# A nanobody interface with a Halorubrum cupin domain

This site on a cupin domain-containing protein from Halorubrum mixes charged side chains with small nonpolar ones. A binder has to cover alanine, proline and glycine surfaces without stripping the neighbouring charges of water and leaving them unpartnered. All structures and outcomes described here are computed, and none is measured.

Target sequence: MSDTDHAGPVVKRGEDVSYEPVDAAEGLSKGVLVDESDGAPTFAMRRFELAPGAAVPRHTNAVEHEQYVLAGEYVVGIGDEEHAVSAGDALLIPAGVEHWYRNAGDEAGAFICAVPNGDDAIELVE

Starting nanobody: QVQLQESGGGVVGPGGSLRLACAFSGRTSDITYLAWFRQTPGEERDFVAAINAYSDGTSYGDFVEGRFTITRDNAKNTVNLQMNFLKPEDTADYYCAAIVRRNFFRFETYWGQGTQVTVSS

A model of the two together, with the target as the first chain:
Amino acid sequence: MSDTDHAGPVVKRGEDVSYEPVDAAEGLSKGVLVDESDGAPTFAMRRFELAPGAAVPRHTNAVEHEQYVLAGEYVVGIGDEEHAVSAGDALLIPAGVEHWYRNAGDEAGAFICAVPNGDDAIELVE
Amino acid sequence: QVQLQESGGGVVGPGGSLRLACAFSGRTSDITYLAWFRQTPGEERDFVAAINAYSDGTSYGDFVEGRFTITRDNAKNTVNLQMNFLKPEDTADYYCAAIVRRNFFRFETYWGQGTQVTVSS
């Protein structure tokens, strides 16, 4: 019997992470690394993959996202600016700010995303 | 190492259909994505479609406009591209690709030799 309210140590092996498509975004897959169900009380850590040709439409989120690029080269729109990003880059997407992603290259991309616990719903923007 | 071979290309009239197939072999358990690209001489490859090898999640290039469908058949180690309502601008060499995650920081892409699709009026 495990007690998920207990804040004990957790190590998850990368190969055991399940990835699921994100319905609002073709070519984006989400893998939850550690989150509230593991006893993390403040924020969740996720790894996202961007398939070749992935395009995540313009949207906002109620909470901010901190990101670290692991692999690939792709473009992120944040507010009125476009940013080419690559492995090693860090990003802040402030709460409520419109953003989008485009992976136009022939390689996959990946990034770590930290997000506060709470409402992380994707709100599409026309 | 992953080896890929495309088939199913050919000549078709506008509005016609073709089904491309890609057989893959080698170290296939490491494949994360299977994809189709296309290229005309002297231009960069254009993304056509991709499918996630584990989740079956798909993505398509904007020019596809719902006309193409990517599917995979694990029993036959194939990935297929059903192409409907073909237009002359779809004329290109079509390449199958397998994207392998080498580690959580690096992907590697293996390419087939291509199959020609010609849409002539």

Numbering is sequential along each chain and follows no antibody scheme. Each variant is compared with the baseline, the best design up to that point, and its changes are carried forward only if it ranks higher.

## CDR2 and the target loops at Pro21 and Glu26

The N52M variant ranks higher than the starting design. Asn52 of CDR2 only grazes target Ser29, whereas Met52 packs against both Ser29 and Pro21. The longer, flexible, nonpolar side chain plausibly helps by reaching the proline ring, a surface that offers little to an amide. Met52 becomes part of the baseline.

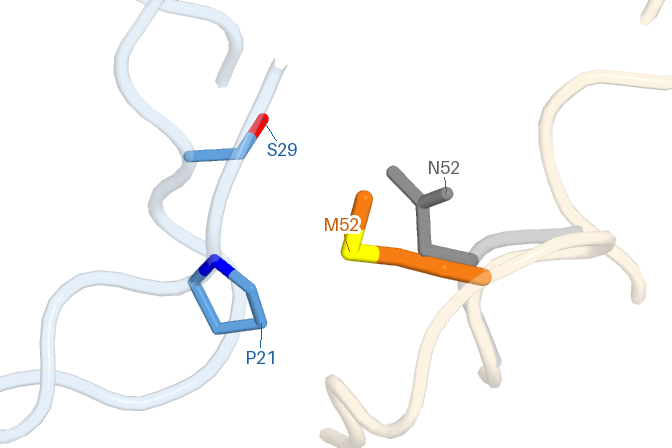
N52M beside target Pro21 and Ser29, with the old side chain in gray, the new one in orange and target residues in blue. Only one of the repeated predictions is pictured each time, with dashes for its possible hydrogen bonds; the discussion ignores those that don't recur across predictions.

S59G ranks lower. Binder Ser59 rests against target Glu26, while glycine makes only marginal contact with target Pro52, Gly53 and Ala54. Binder Thr58 gains a hydrogen bond to Glu26, but binder Tyr60 loses its backbone bond to that residue. Binder Tyr33 and Met52 also stop packing against target Glu49 and Pro21, respectively, which suggests that serine helps hold the surrounding interface in place.

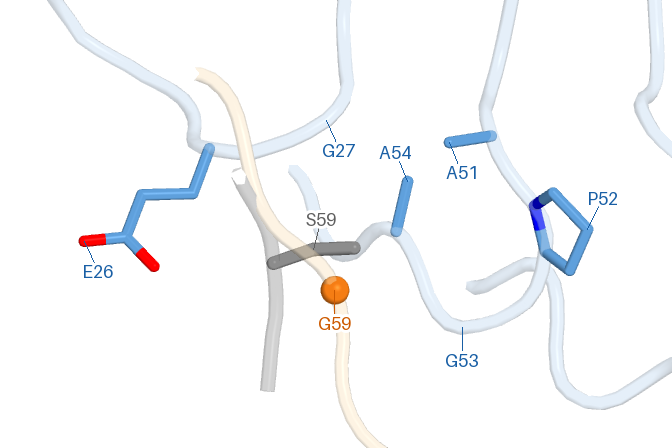
S59G with target Glu26, Gly27 and the stretch from Ala51 to Ala54.

With G57N, the ranking is essentially unchanged. Binder Gly57 scarcely reaches target Pro21; asparagine packs against it and hydrogen-bonds to the backbone of target Gly27. These gains may be offset by the loss of binder Tyr33's packing against target Glu49 and of binder Tyr60's backbone bond to target Glu26. The baseline keeps glycine.

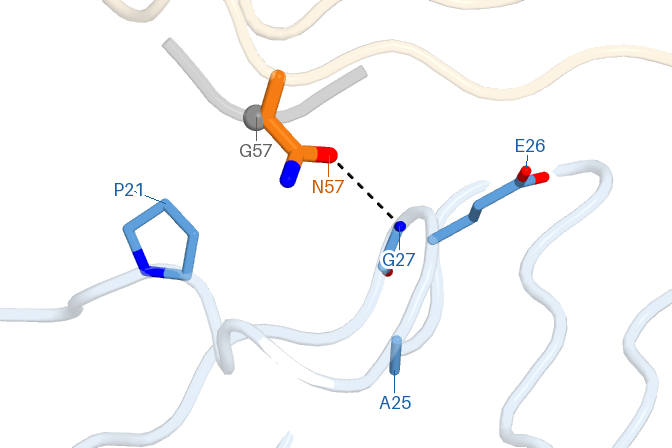
G57N near target Pro21, Ala25, Glu26 and Gly27.

At the same position, G57Y ranks lower. Tyrosine lies against target Pro21 and Glu26 and also bonds to the Gly27 backbone. The variant loses the same contacts as G57N, and binder Met52 additionally comes off target Ser29. The large ring may gain its own contacts at the expense of its neighbours' fit.

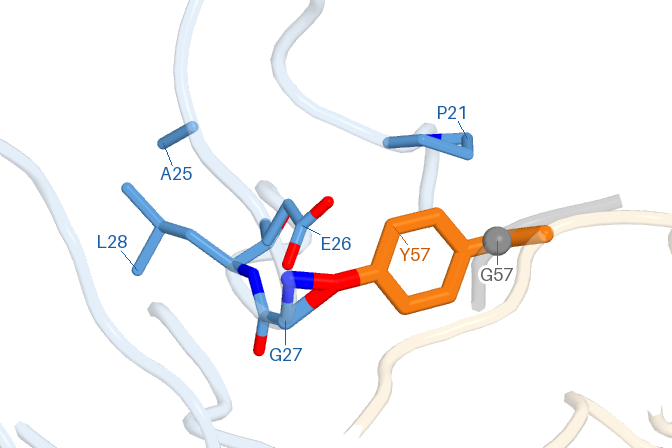
G57Y with target Pro21 and the stretch from Ala25 to Leu28.

## CDR1, CDR2 and CDR3 around target Glu49

The pair Y33F+M52N ranks lower than the baseline. In CDR1, Tyr33 hydrogen-bonds to target Glu49 and packs against Glu49, Ala51, Pro52 and Ala108. Phe33 loses both interactions with Glu49, keeps the others and adds target Leu50. Restoring binder Asn52 exchanges the packing against target Pro21 and Ser29 for a hydrogen bond to Ser29. Undoing the favourable methionine probably contributes, but this comparison does not separate the two changes.

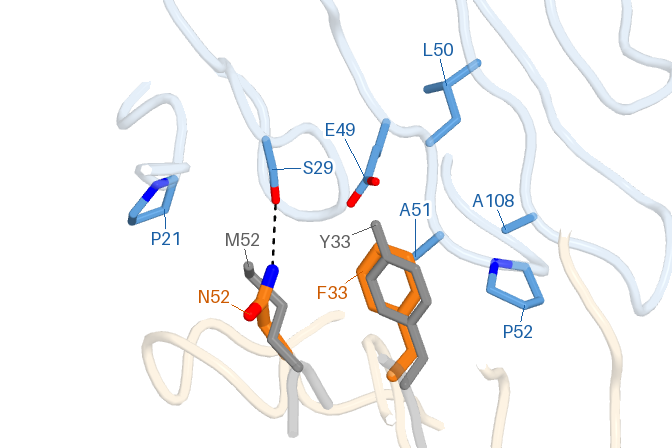
Y33F+M52N among target Pro21, Ser29, Glu49 to Pro52, and Ala108.

F107M ranks far lower. Phe107 of CDR3 spans target Glu49, Ala71, Ala108, Gly109 and Ala110, of which methionine retains only Glu49 and Ala108. The nanobody also shifts on the target: its Phe47 leaves target Pro52, and its Asp62 approaches the like charge of target Glu26. A broad, rigid ring appears to cover this patch of small residues in a way that a flexible chain cannot.

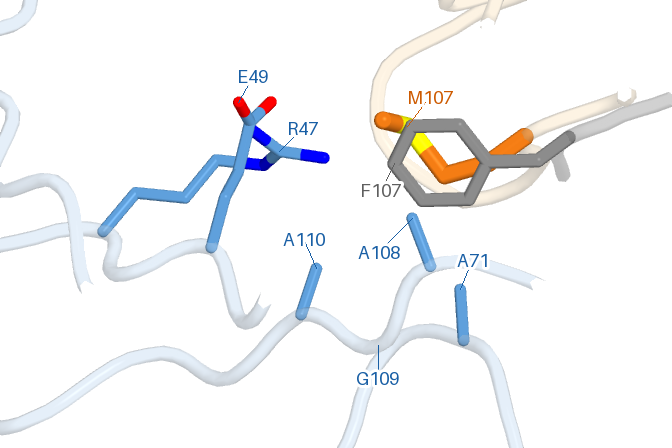
F107M beside target Glu49, Ala71 and Ala108 to Ala110.

R106Y+F107H also falls far lower in the ranking. Binder residue 106 only brushes target Ala71, whether it is arginine or tyrosine. His107 hydrogen-bonds to target Glu49 and touches Ala108, but lacks phenylalanine's packing against Ala71, Gly109 and Ala110. The smaller, more polar ring is the likelier cause, although an effect of R106Y cannot be excluded.

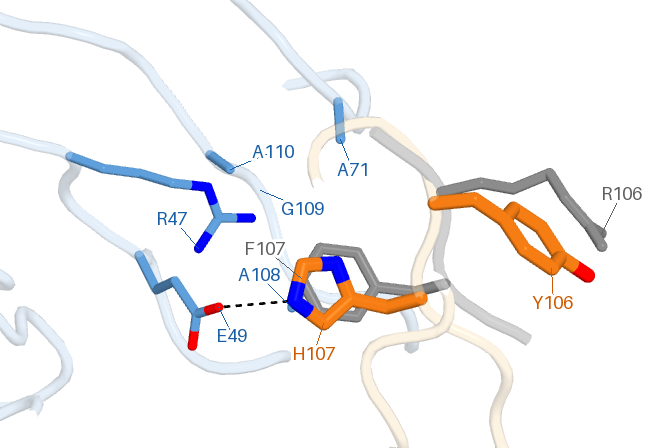
R106Y+F107H with target Arg47, Glu49, Ala71 and Ala108 to Ala110.

Combining Y33D+F107M gives a variant that ranks far lower. Binder Met107 again reaches only target Glu49 and Ala108. Binder Asp33 keeps just the contact with target Ala51, losing tyrosine's hydrogen bond and bringing a negative charge into the neighbourhood of Glu49. Because F107M is already very costly alone, the share due to aspartate is unclear.

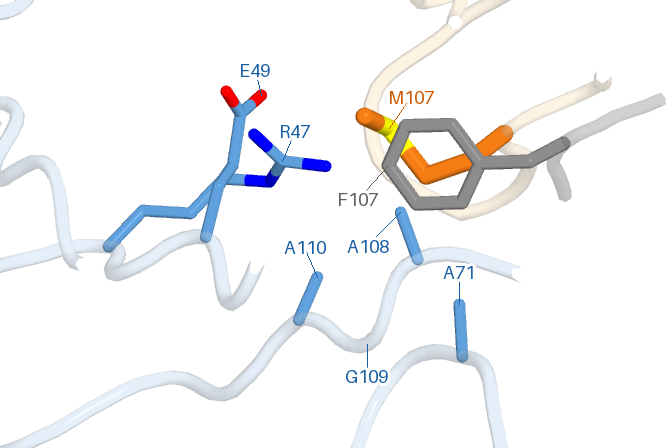
The F107M change of Y33D+F107M, with target Glu49, Ala71 and Ala108 to Ala110.

R101S+F104L ranks far lower as well. Binder Arg101 forms a salt bridge with target Glu49, despite lying near the positive charge of target Arg47; serine loses the bridge and hardly meets Arg47. Binder Leu104 preserves phenylalanine's packing and backbone hydrogen bond with Arg47, but no longer reaches target Gly14. The missing charge pair, the reduced packing or both could account for the drop.

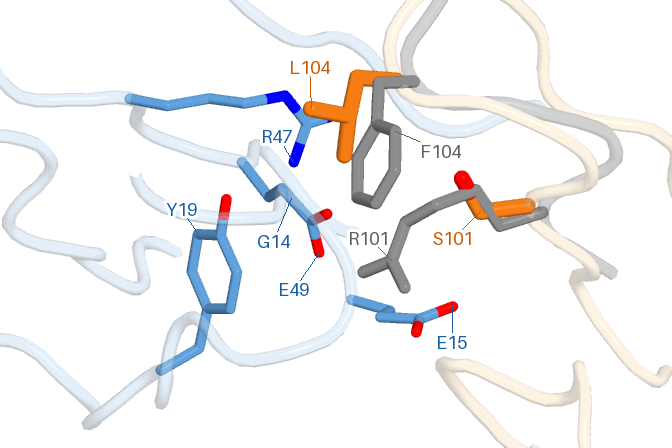
R101S+F104L near target Gly14, Glu15, Tyr19, Arg47 and Glu49.

The T32V+Y33F variant ranks higher. Binder residue 32 stays at the fringe of target Glu49 as either threonine or valine. Phe33 gives up the hydrogen bond to Glu49 and the contact with target Pro52, packing instead across target Glu49, Leu50, Ala51 and Ala108. Each change removes a hydroxyl, which may make CDR1 cheaper to bury while binder Arg101 still partners Glu49. Neither change is tested alone against the baseline, so neither can take the credit. Both are carried forward with Met52.

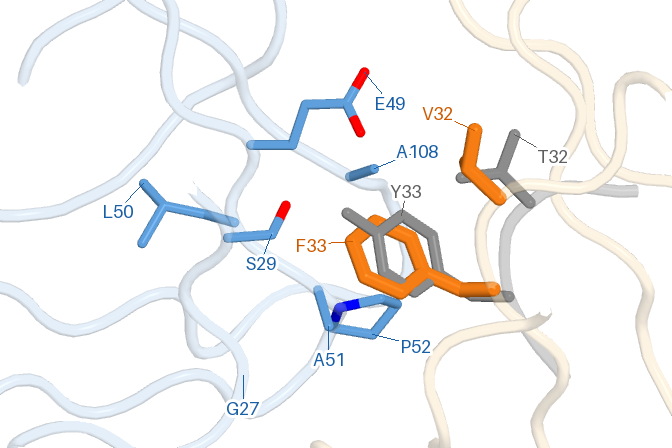
T32V+Y33F beside target Glu49, Leu50, Ala51, Pro52 and Ala108.

## CDR3 along target Arg47 and Leu70

Against this baseline, R101V+F105M ranks lower. Binder Val101 cannot form arginine's salt bridge with target Glu49, while Met105 sits on target Leu70 as phenylalanine does. Binder Phe104 and Phe107 lose their packing against target Arg47 and Glu49, respectively, although Phe104 and Met52 gain contacts elsewhere. The result is consistent with a useful salt bridge, but again Arg101 is not changed alone.

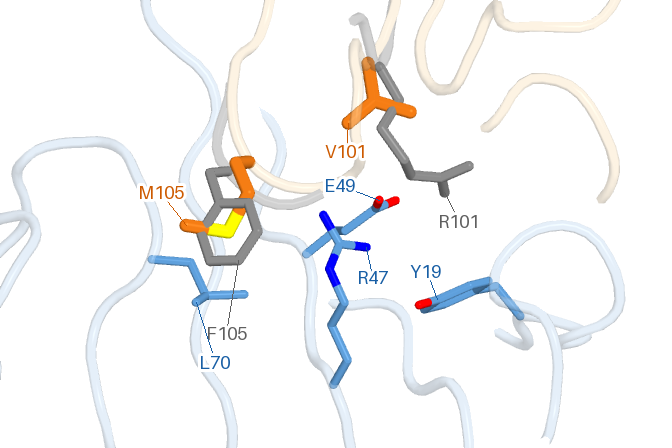
R101V+F105M with target Tyr19, Arg47, Glu49 and Leu70.

F105V+F107N places far lower. Binder Val105 maintains the contact with target Leu70 and adds a backbone hydrogen bond to target Arg47. Binder Asn107, however, retains only target Ala108 from the patch that phenylalanine covers, and binder Phe33 loses its own contact with that alanine. Given the result for F107M, the missing ring at position 107 is the more probable cause.

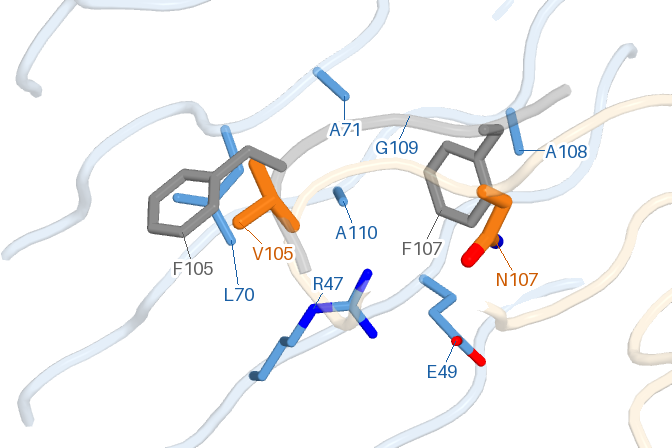
F105V+F107N among target Arg47, Glu49, Leu70, Ala71 and Ala108 to Ala110.

## CDR2 and CDR1 near target Gly27

G57T leaves the ranking about where it was. Threonine turns binder Gly57's glancing contact with target Pro21 into packing, without other changes at the interface. Asparagine, tyrosine and threonine all reach this proline and none improves the ranking, so extra contact from position 57 seems to be worth little.

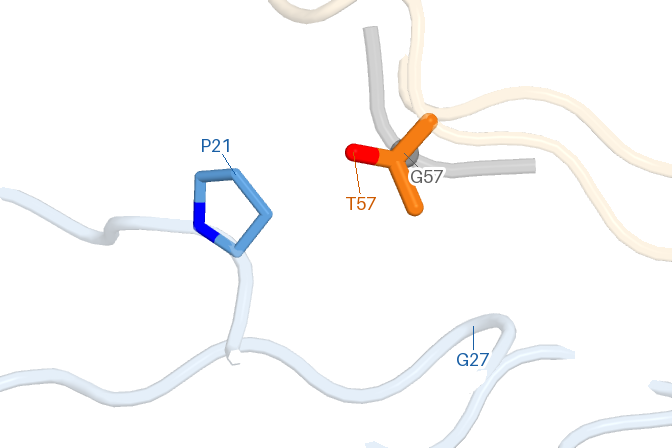
G57T beside target Pro21 and Gly27.

F33W ranks about level with the baseline. Binder Phe33 contacts target Glu49, Leu50, Ala51 and Ala108, whereas tryptophan lies against Gly27 and Ala51. Its larger ring may supply comparable burial in a different place, though the contacts alone do not explain the tie. Phe33 is retained.

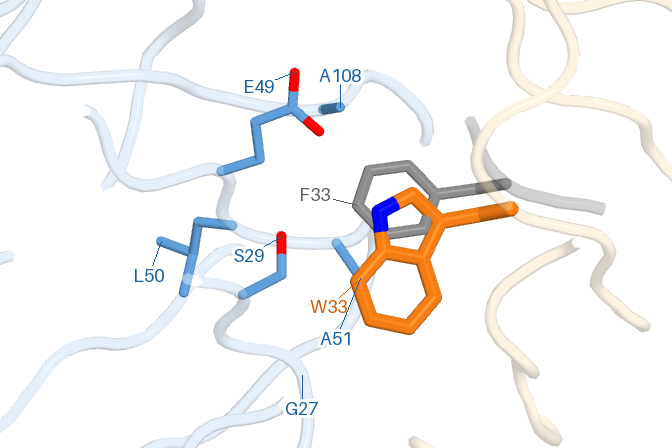
F33W with target Gly27, Ser29, Glu49 to Ala51, and Ala108.

## The CDR3 loop and adjoining CDR1

N103T makes no appreciable difference to the ranking. Neither asparagine nor threonine at this CDR3 position has a persistent contact with the target, so exchanging one small polar side chain for another presumably leaves the interface undisturbed.

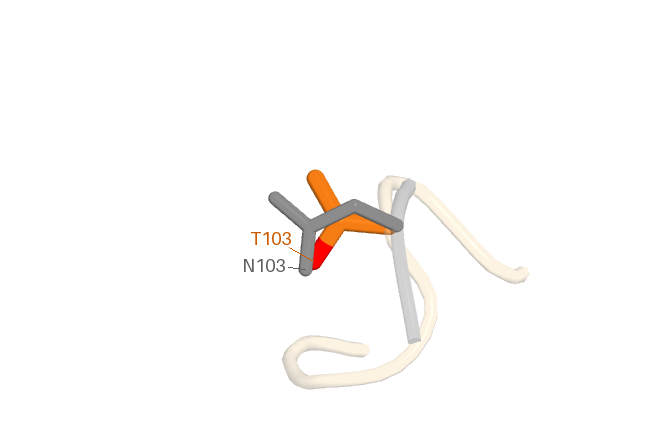
N103T, with no target residue near enough to be drawn.

The single change F107L ranks far lower. Binder Leu107 touches target Glu49 but loses Ala71 and Ala108 to Ala110. Nearby, binder Phe104 loses both its packing and its backbone bond with target Arg47, while Phe105 picks up a backbone bond there. As with methionine, nonpolar character appears insufficient without the ring's flat shape and reach.

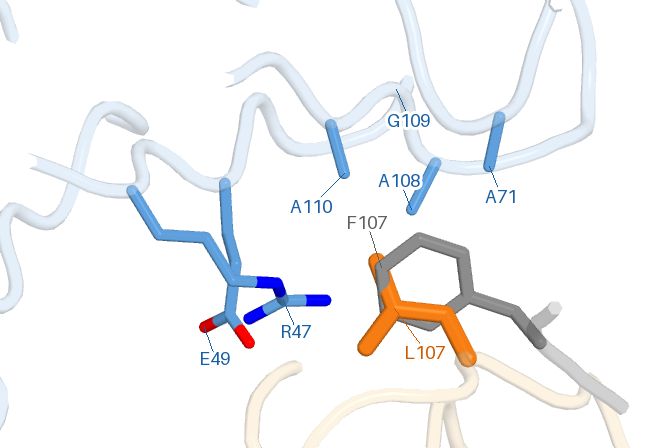
F107L near target Arg47, Glu49, Ala71 and Ala108 to Ala110.

S55T+F104Y ranks much the same as the baseline. Binder residue 55, in CDR2, packs against target Pro21 before and after the change. Tyr104 keeps phenylalanine's contacts with target Gly14 and Arg47 and adds hydrogen bonds to the backbone of Gly14 and Glu15. Those bonds may do little more than repay the cost of removing water from the groups involved.

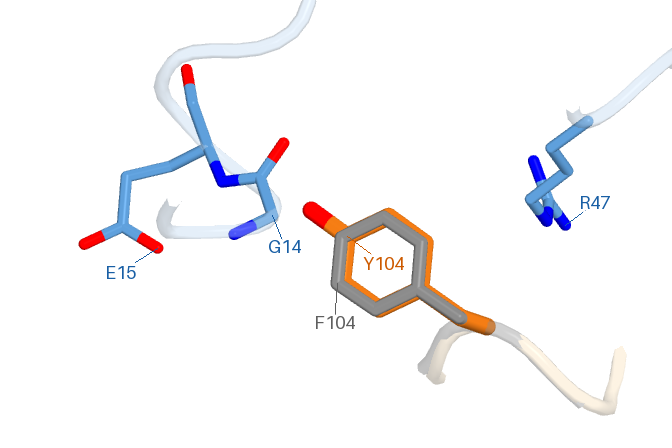
The F104Y change of S55T+F104Y, with target Gly14, Glu15 and Arg47.

V32Y ranks far lower. Binder Val32 only skims target Glu49, whereas tyrosine packs against both Glu49 and target Tyr19. No contact is lost elsewhere, so the contacts do not explain the drop. The bulky ring might strain CDR1 or shield Glu49 from water, but both ideas are conjecture.

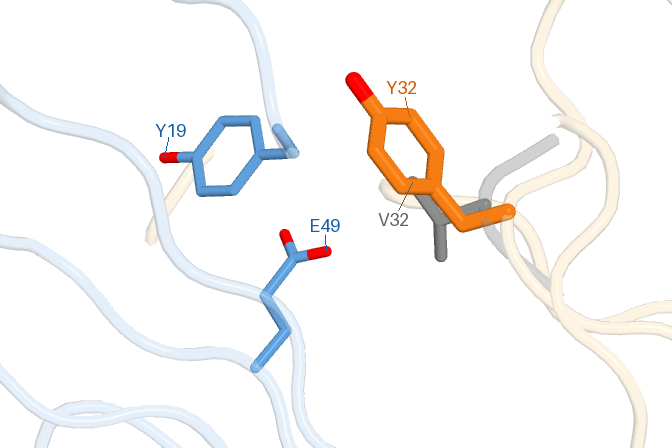
V32Y beside target Tyr19 and Glu49.

## The whole interface

The best design carries T32V+Y33F+N52M. It ranks far higher than the starting nanobody, and its interface is predicted with confidence.

Final nanobody: QVQLQESGGGVVGPGGSLRLACAFSGRTSDIVFLAWFRQTPGEERDFVAAIMAYSDGTSYGDFVEGRFTITRDNAKNTVNLQMNFLKPEDTADYYCAAIVRRNFFRFETYWGQGTQVTVSS

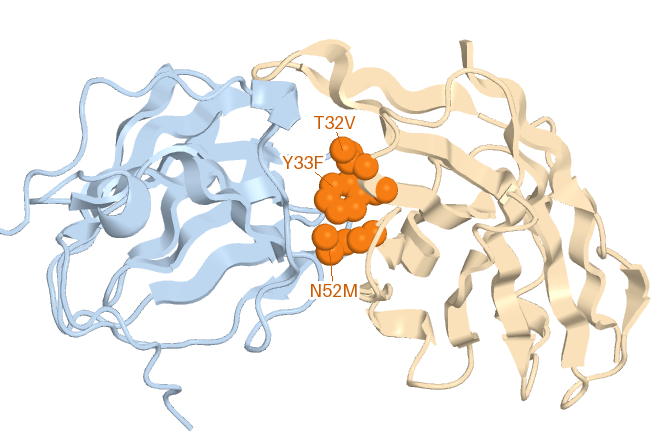
The final complex, with the target in pale blue, the binder in pale orange and the side chains that differ from the start as orange spheres.

In this model, the framework supports the three CDRs. Binder Phe37 packs against target Pro52 and Asp106, Phe47 lies on target Pro52 and Gly53, and Asp62 forms a salt bridge with target Arg102. These framework positions are not varied, so their importance is untested.

The predictions most clearly favor phenylalanine at binder position 107, lying across target Glu49, Ala71 and Ala108 to Ala110. They also favor keeping binder Arg101 opposite target Glu49, an aromatic ring at 104 against target Gly14 and Arg47, and Phe105 on target Leu70, although that evidence comes from paired changes. In CDR2, they prefer methionine to asparagine at 52, where it reaches target Pro21, and serine to glycine at 59. In CDR1, they favor a compact valine at 32 together with a nonpolar aromatic ring at 33, either phenylalanine or tryptophan.

The changes to avoid for predicted binding are an aliphatic or polar residue at binder position 107, tyrosine at 32 or 57, glycine at 59 and, probably, loss of the positive charge at 101. Added hydrogen bonds from positions 57 and 104 bring no computed gain. Overall, the predictions favor nonpolar side chains shaped to the target's small residues, with a charged partner kept for its Glu49.